The target is 2,4-dihydroxyhept-2-ene-1,7-dioic acid aldolase from Neisseriales, possibly a single domain of it.

Target sequence: MLSSRAQLTTPNADKVLYKLCKHYALKVPVEFDSHQAHVHFPIGECRIQRQDDTLDMICAADAADKLAKIEFIMDEHLGLMAKTPDLKLDWAKAE

Starting minibinder, 75 residues: MSEDEILLRLKELAERVMEIKYKKYGGDMKKVLKEALKMVEEKVKKEYGEDATDNVDEAKAFVPYDYVFHPLYNQ

The two are predicted to dock like this:
Amino acid sequence: MLSSRAQLTTPNADKVLYKLCKHYALKVPVEFDSHQAHVHFPIGECRIQRQDDTLDMICAADAADKLAKIEFIMDEHLGLMAKTPDLKLDWAKAE
Amino acid sequence: MSEDEILLRLKELAERVMEIKYKKYGGDMKKVLKEALKMVEEKVKKEYGEDATDNVDEAKAFVPYDYVFHPLYNQ
Repeated sequence: MLSSRAQLTTPNADKVLYKLCKHYALKVPVEFDSHQAHVHFPIGECRIQRQDDTLDMICAADAADKLAKIEFIMDEHLGLMAKTPDLKLDWAKAE
Repeated sequence: MSEDEILLRLKELAERVMEIKYKKYGGDMKKVLKEALKMVEEKVKKEYGEDATDNVDEAKAFVPYDYVFHPLYNQ
């Protein structure tokens, strides 16, 4: 299993997390509350922890190309929800 | 209309737009994405008003998801 992590500090991170989870829940299984989320993508998963205005994310998949797709969609969706156009998080390998 | 009902409508709108643009521009996924985002914005503003920027952003969020994970578009 390959994994990567990234961090986003943004105003209203609680609302960003909520909007992200409500969006994903229409497509995939998601367990979440105001401080954490577990998103079950068809090709892997992502776990999110929020403390104040910081979101810490760890995503995992069983292939590098699948993990890269998850990183891409996380960047796109967080950028939209946090009103940060062209957001590219600094995803770092974590095993 | 509830928040959840609006979000579902936006999801369905984005899915219809992706189908249209994939049919029209299909082997050029960059073009499909660009044209889909443009049409989604136009349709959401027409239905919800020119100032409905939050609805536009939420509808646009479904476009990249379908590009990456939808079986017909996943390369």

Every structure and outcome here comes from computation, with nothing measured at the bench.

## Round 1: positions 19 and 58

Should the binder carry glutamate 19 to aspartate and glutamate 58 to glutamine, its predicted affinity rises. Position 19, on helix 1, makes no lasting contact either way. On helix 3, Glu58 only grazes the target's Lys19 and His23, whereas Gln58 hydrogen-bonds to the Lys19 backbone and to His23, and rests against Met81. An amide can donate hydrogen bonds that a carboxylate cannot, so glutamine is the likelier cause, though it is not tested alone. Both substitutions carry forward.

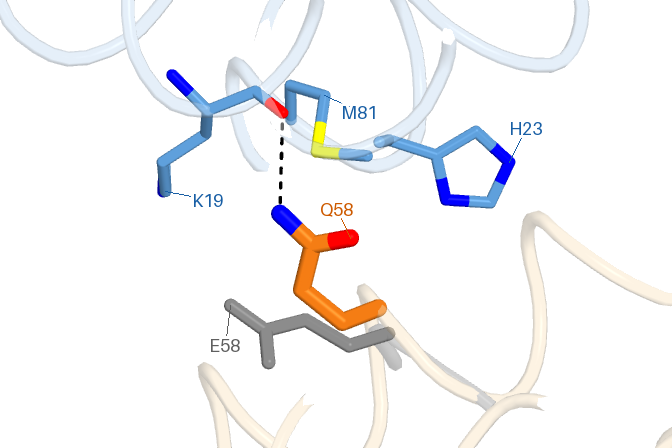
Glutamate 58 to glutamine, with the old side chain gray, the new one orange, and the target's Lys19, His23 and Met81 blue. Here and below, any dashes link polar atoms that lie close in one sampled model; only those that persist from model to model count as bonds in the text.

## Round 2: position 65

The tyrosine 65 to leucine variant is predicted to bind worse than the best design so far. On helix 3, Tyr65 lies against the target's Lys27, Val28, Phe41 and Ile73, a largely nonpolar patch. Leucine keeps Lys27 and meets Tyr24 and His77 but loses the others, suggesting that it lacks the ring's reach. Tyrosine stays.

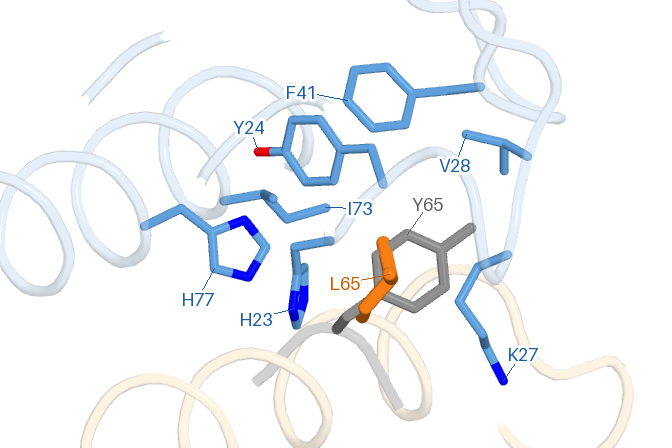
Tyrosine 65 to leucine, with target residues including Lys27, Val28, Phe41 and Ile73.

## Round 3: position 58

After glutamine 58 to leucine, predicted binding is far worse than that of the best design so far. Leucine still touches the target's Met81 but gives up the hydrogen bonds to Lys19 and His23, and the binder's Asp54 loses its salt bridge to Lys19. A branched aliphatic side chain seems a poor match for this partly polar spot, and glutamine stays.

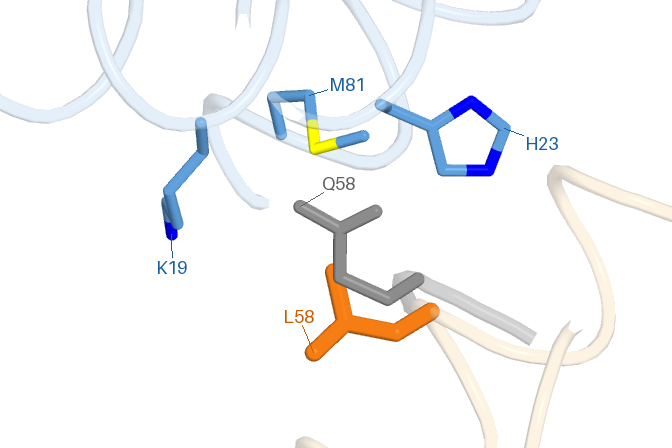
Glutamine 58 to leucine, beside the target's Lys19, His23 and Met81.

## Round 4: position 65

For tyrosine 65 to valine, the prediction is severely impaired binding. Like leucine, valine touches the target's Tyr24, Lys27 and His77 while losing Val28, Phe41 and Ile73. Its branching next to the backbone also suits a helix poorly, which may add to the cost. It is dropped.

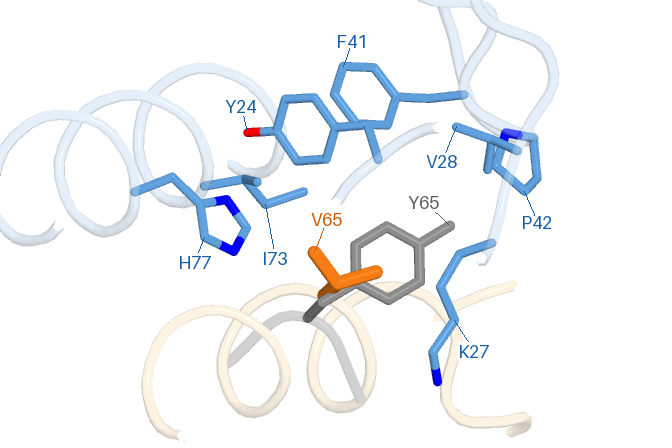
Tyrosine 65 to valine, with target residues including Tyr24, Lys27, Phe41 and His77.

## Round 5: positions 1 and 72

Methionine 1 to proline and leucine 72 to lysine, placed in the best design so far, shift predicted binding favorably. Both sit in binder loops, without sustained target contact before or after. Helix 1 even loses some interactions, including the salt bridge from the binder's Glu15 to the target's Lys27. The contacts do not explain the gain, but both substitutions are kept.

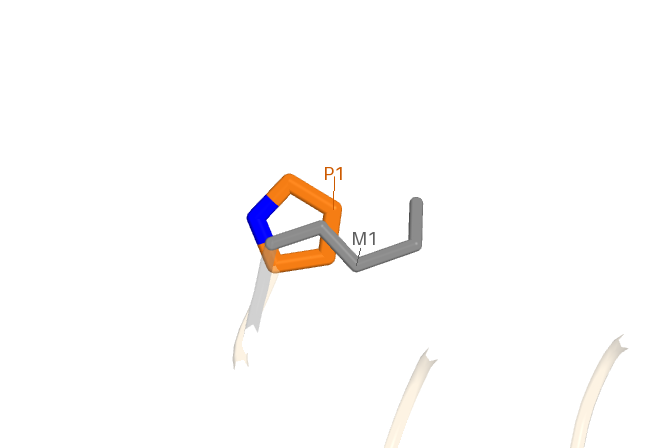
Methionine 1 to proline, with no target residue near enough to draw.

## Round 6: positions 57 and 60

With aspartate 57 to phenylalanine and lysine 60 to alanine, the modelled grip is far looser. On helix 3, Asp57 touches the target's Leu80 and forms a salt bridge with Lys83. Phenylalanine touches both but cannot pair with the charge, and the binder's Thr53 and Asp54 also lose their bonds to Lys83. Ala60 still meets Leu80, as lysine does. Disruption around Lys83 is a plausible cause, though the substitutions cannot be separated. Neither is kept.

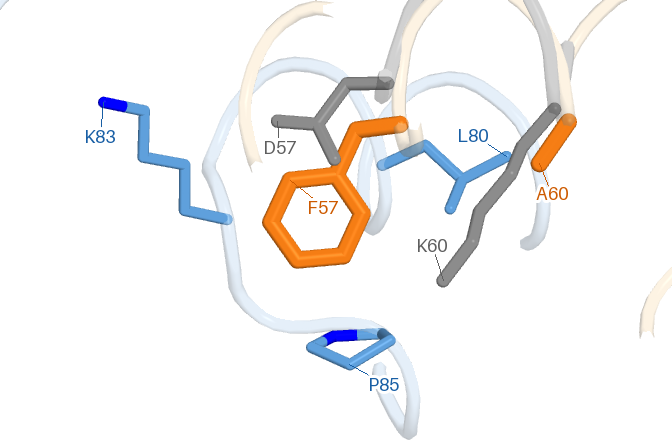
Aspartate 57 to phenylalanine and lysine 60 to alanine, near the target's Leu80, Lys83 and Pro85.

## Round 7: positions 58 and 65

Should the binder carry glutamine 58 to phenylalanine and tyrosine 65 to tryptophan, its expected affinity falls sharply. Phe58 trades glutamine's hydrogen bonds for packing against the target's Lys22, His23 and Leu26. Tyr65, by now modelled against the target's Glu76, His77 and Leu80, gives way to a tryptophan touching Tyr24, Lys27, Val28, Phe41 and His77. Despite that broad contact, the larger rings may not fit comfortably together. Both are discarded.

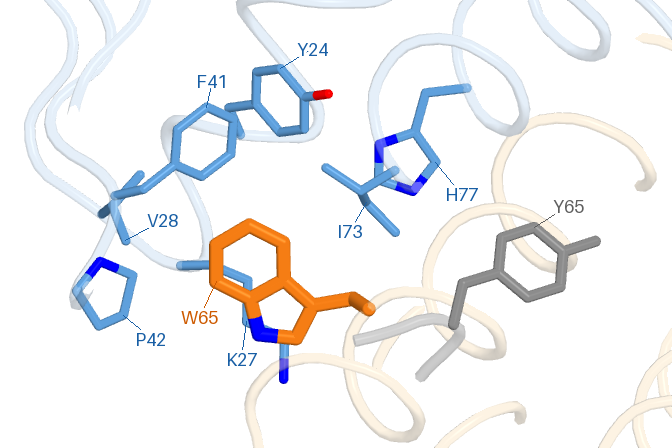
Tyrosine 65 to tryptophan, with target residues including Tyr24, Lys27, Val28, Phe41 and His77.

## Round 8: position 64

The proline 64 to leucine variant is expected to bind far better. In the best design so far, Pro64 has no stable target contact, while leucine packs against the target's Glu76. The binder's Tyr65 gains the target's Tyr24, and on helix 1, Leu7 and Glu15 recover the target's Leu26 and Lys27, respectively. Proline lacks the backbone NH that a helix uses for hydrogen bonding, so replacing it may let helix 3 seat the whole binder better. Leu64 carries forward.

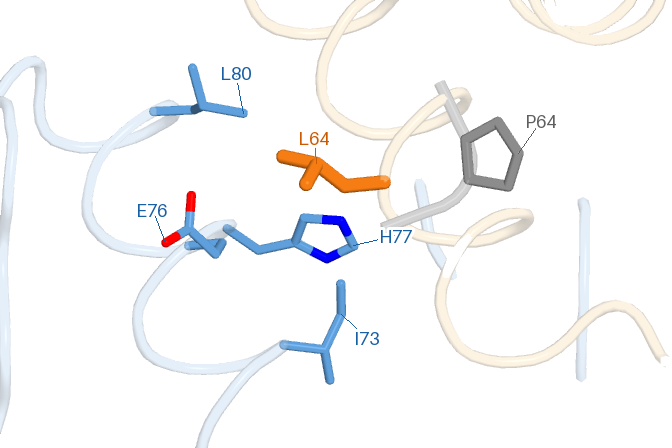
Proline 64 to leucine, near the target's Ile73, Glu76, His77 and Leu80.

## Round 9: positions 53 and 55

After threonine 53 to glutamate and asparagine 55 to proline, predicted binding is on par with the best design so far. Glu53 turns a hydrogen bond to the target's Lys83 into a salt bridge, perhaps adding little because the binder's Asp54 and Asp57 already engage that lysine. Position 55, also on helix 3, has no regular target partner either way. Neither substitution is adopted.

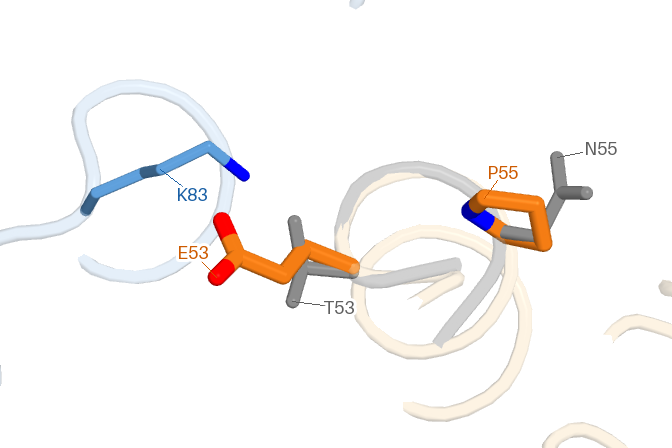
Threonine 53 to glutamate and asparagine 55 to proline, with the target's Lys83.

## Round 10: positions 58 and 65

For glutamine 58 to histidine with tyrosine 65 to alanine, the prediction is impaired binding. His58 packs against the target's Lys19, His23 and Met81 and keeps the hydrogen bond to His23, though not the one to the Lys19 backbone. Ala65 merely brushes the target's Ile73 and His77, abandoning tyrosine's packing against Tyr24, Lys27 and Phe41. The missing ring is the likelier culprit, but it is not isolated here. Both are dropped.

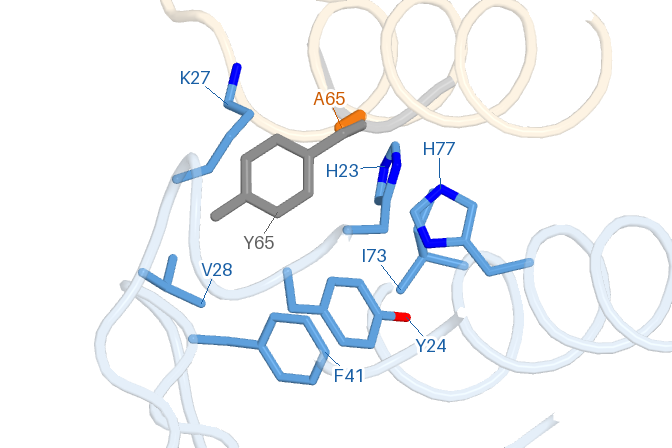
Tyrosine 65 to alanine, with target residues including Tyr24, Lys27, Phe41, Ile73 and His77.

## Round 11: positions 15 and 74

Glutamate 15 to aspartate and asparagine 74 to glutamate leave predicted binding about where it was. On helix 1, the shorter Asp15 hardly reaches the target's Lys27, losing the salt bridge. In the terminal loop, Glu74 loses asparagine's hydrogen bond to the target's Lys69. These peripheral interactions appear dispensable, perhaps because water competes for them. Neither substitution is kept.

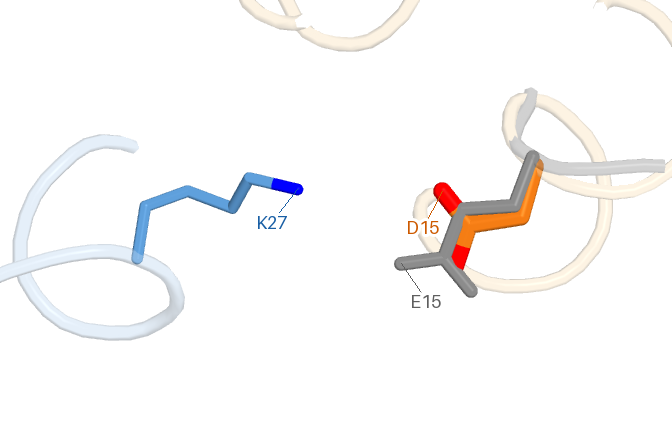
Glutamate 15 to aspartate, beside the target's Lys27.

## Round 12: positions 61 and 65

With alanine 61 to glutamine and tyrosine 65 to phenylalanine, the computed grip is much looser. Ala61, on helix 3, nestles against the target's His23 and His77, with a backbone hydrogen bond to the latter. Glutamine retains these and extends to Leu80 and Met81, while Phe65 keeps tyrosine's partners and adds the target's Val28. Yet the binder's Glu3, Thr53 and Asp54 lose bonds to the target's Tyr18, Lys83 and Lys15, respectively. Bulk at 61 may displace the binder, although the missing hydroxyl at 65 could also matter. Both are discarded.

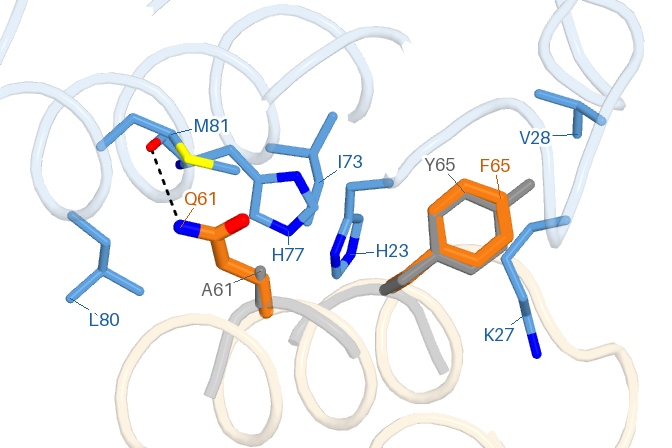
Alanine 61 to glutamine and tyrosine 65 to phenylalanine, with target residues including His23, Val28, His77, Leu80 and Met81.

## Round 13: position 54

Should the binder carry aspartate 54 to asparagine, its predicted affinity holds roughly steady. Asp54, on helix 3, forms salt bridges with the target's Lys15, Lys19 and Lys83, whereas asparagine only hydrogen-bonds to Lys83. Pairing with these flexible lysines evidently adds little at this position. Aspartate stays.

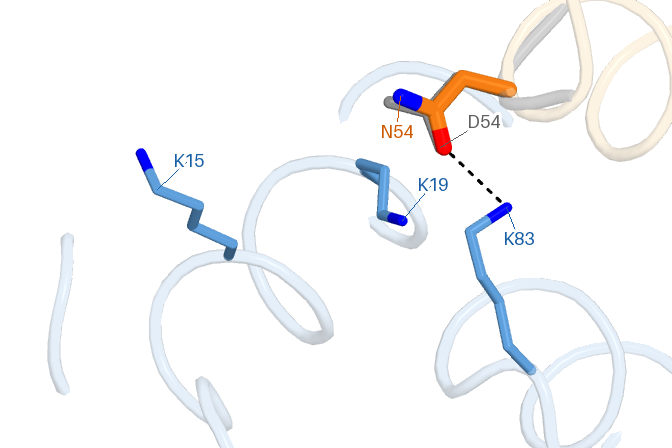
Aspartate 54 to asparagine, near the target's Lys15, Lys19 and Lys83.

## Round 14: position 60

The lysine 60 to phenylalanine variant is predicted to bind far worse. Lys60 rests against the target's Leu80, which might seem to invite a hydrophobic ring. With phenylalanine, however, the complex cannot be modelled reliably, so there are no trustworthy new contacts to explain the loss. Lysine stays.

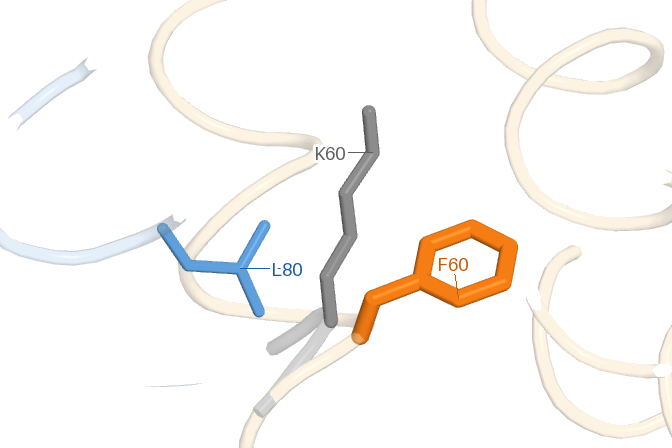
Lysine 60 to phenylalanine, with the target's Leu80.

## Round 15: positions 58 and 74

After glutamine 58 to phenylalanine and asparagine 74 to glutamine, predicted binding roughly matches that of the best design so far. Gln74 preserves the hydrogen bond to the target's Lys69. Phe58 gives up glutamine's hydrogen bonds but packs against the same target residues, Lys19, His23 and Met81, so a flat ring may compensate where leucine does not. This casts suspicion on Trp65 in round 7, though that design still had Pro64. Neither substitution is adopted.

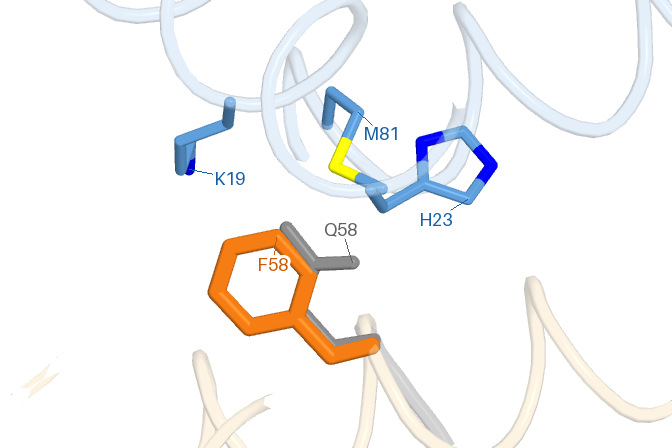
Glutamine 58 to phenylalanine, beside the target's Lys19, His23 and Met81.

## Round 16: position 61

For alanine 61 to leucine, the prediction is impaired binding. Leucine touches the target's Glu76, His77 and Leu80 but loses His23 and the backbone hydrogen bond to His77. The binder's Glu3, Thr53 and Asp54 shed the same bonds as in round 12, supporting the idea that a larger residue here pushes the binder out of position. Alanine stays.

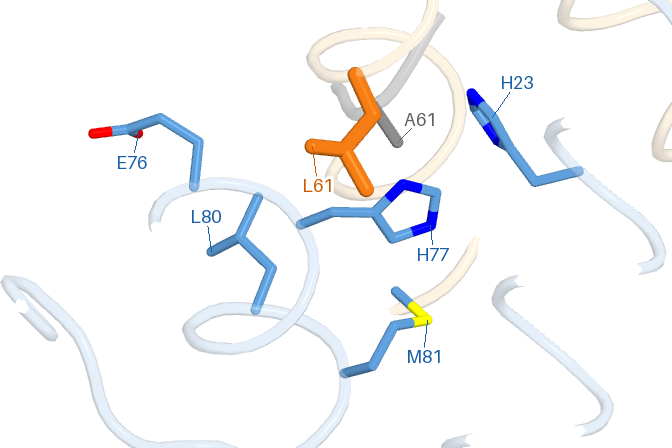
Alanine 61 to leucine, with the target's His23, Glu76, His77, Leu80 and Met81.

## What the predictions favor

The best design overall comes from round 8, with a confidently modelled interface and far better predicted binding than the start. It carries methionine 1 to proline, glutamate 19 to aspartate, glutamate 58 to glutamine, proline 64 to leucine and leucine 72 to lysine.

Final sequence: PSEDEILLRLKELAERVMDIKYKKYGGDMKKVLKEALKMVEEKVKKEYGEDATDNVDQAKAFVLYDYVFHPKYNQ

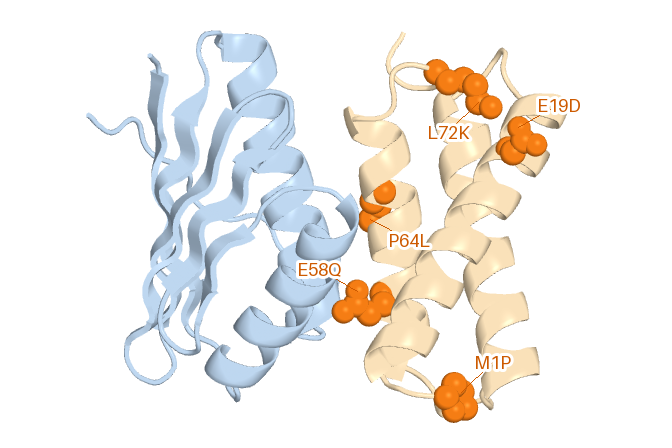
The final complex, with the target pale blue, the binder pale orange, and side chains that differ from the start as orange spheres.

Helix 3 carries most of the interface. The predictions favor a small residue at binder position 61, against the target's histidines, helix-friendly leucine over proline at 64, and tyrosine at 65, against the target's Tyr24, Lys27, Phe41 and His77. They favor glutamine at 58, with phenylalanine tolerated in one pairing, and support keeping Asp57 and Lys60 near the target's Lys83 and Leu80. The binder's Phe62, Val68 and Phe69 extend the nonpolar packing, while Leu7 and Lys11 on helix 1 cover the target's Leu26, though none of these is varied.

Polar contacts from binder positions 15, 53, 54 and 74 appear forgiving. The predictions disfavor leucine at 58, phenylalanine at 60, bulk at 61 and aliphatic residues at 65, and even other aromatics at 65 fare poorly in the pairs tried.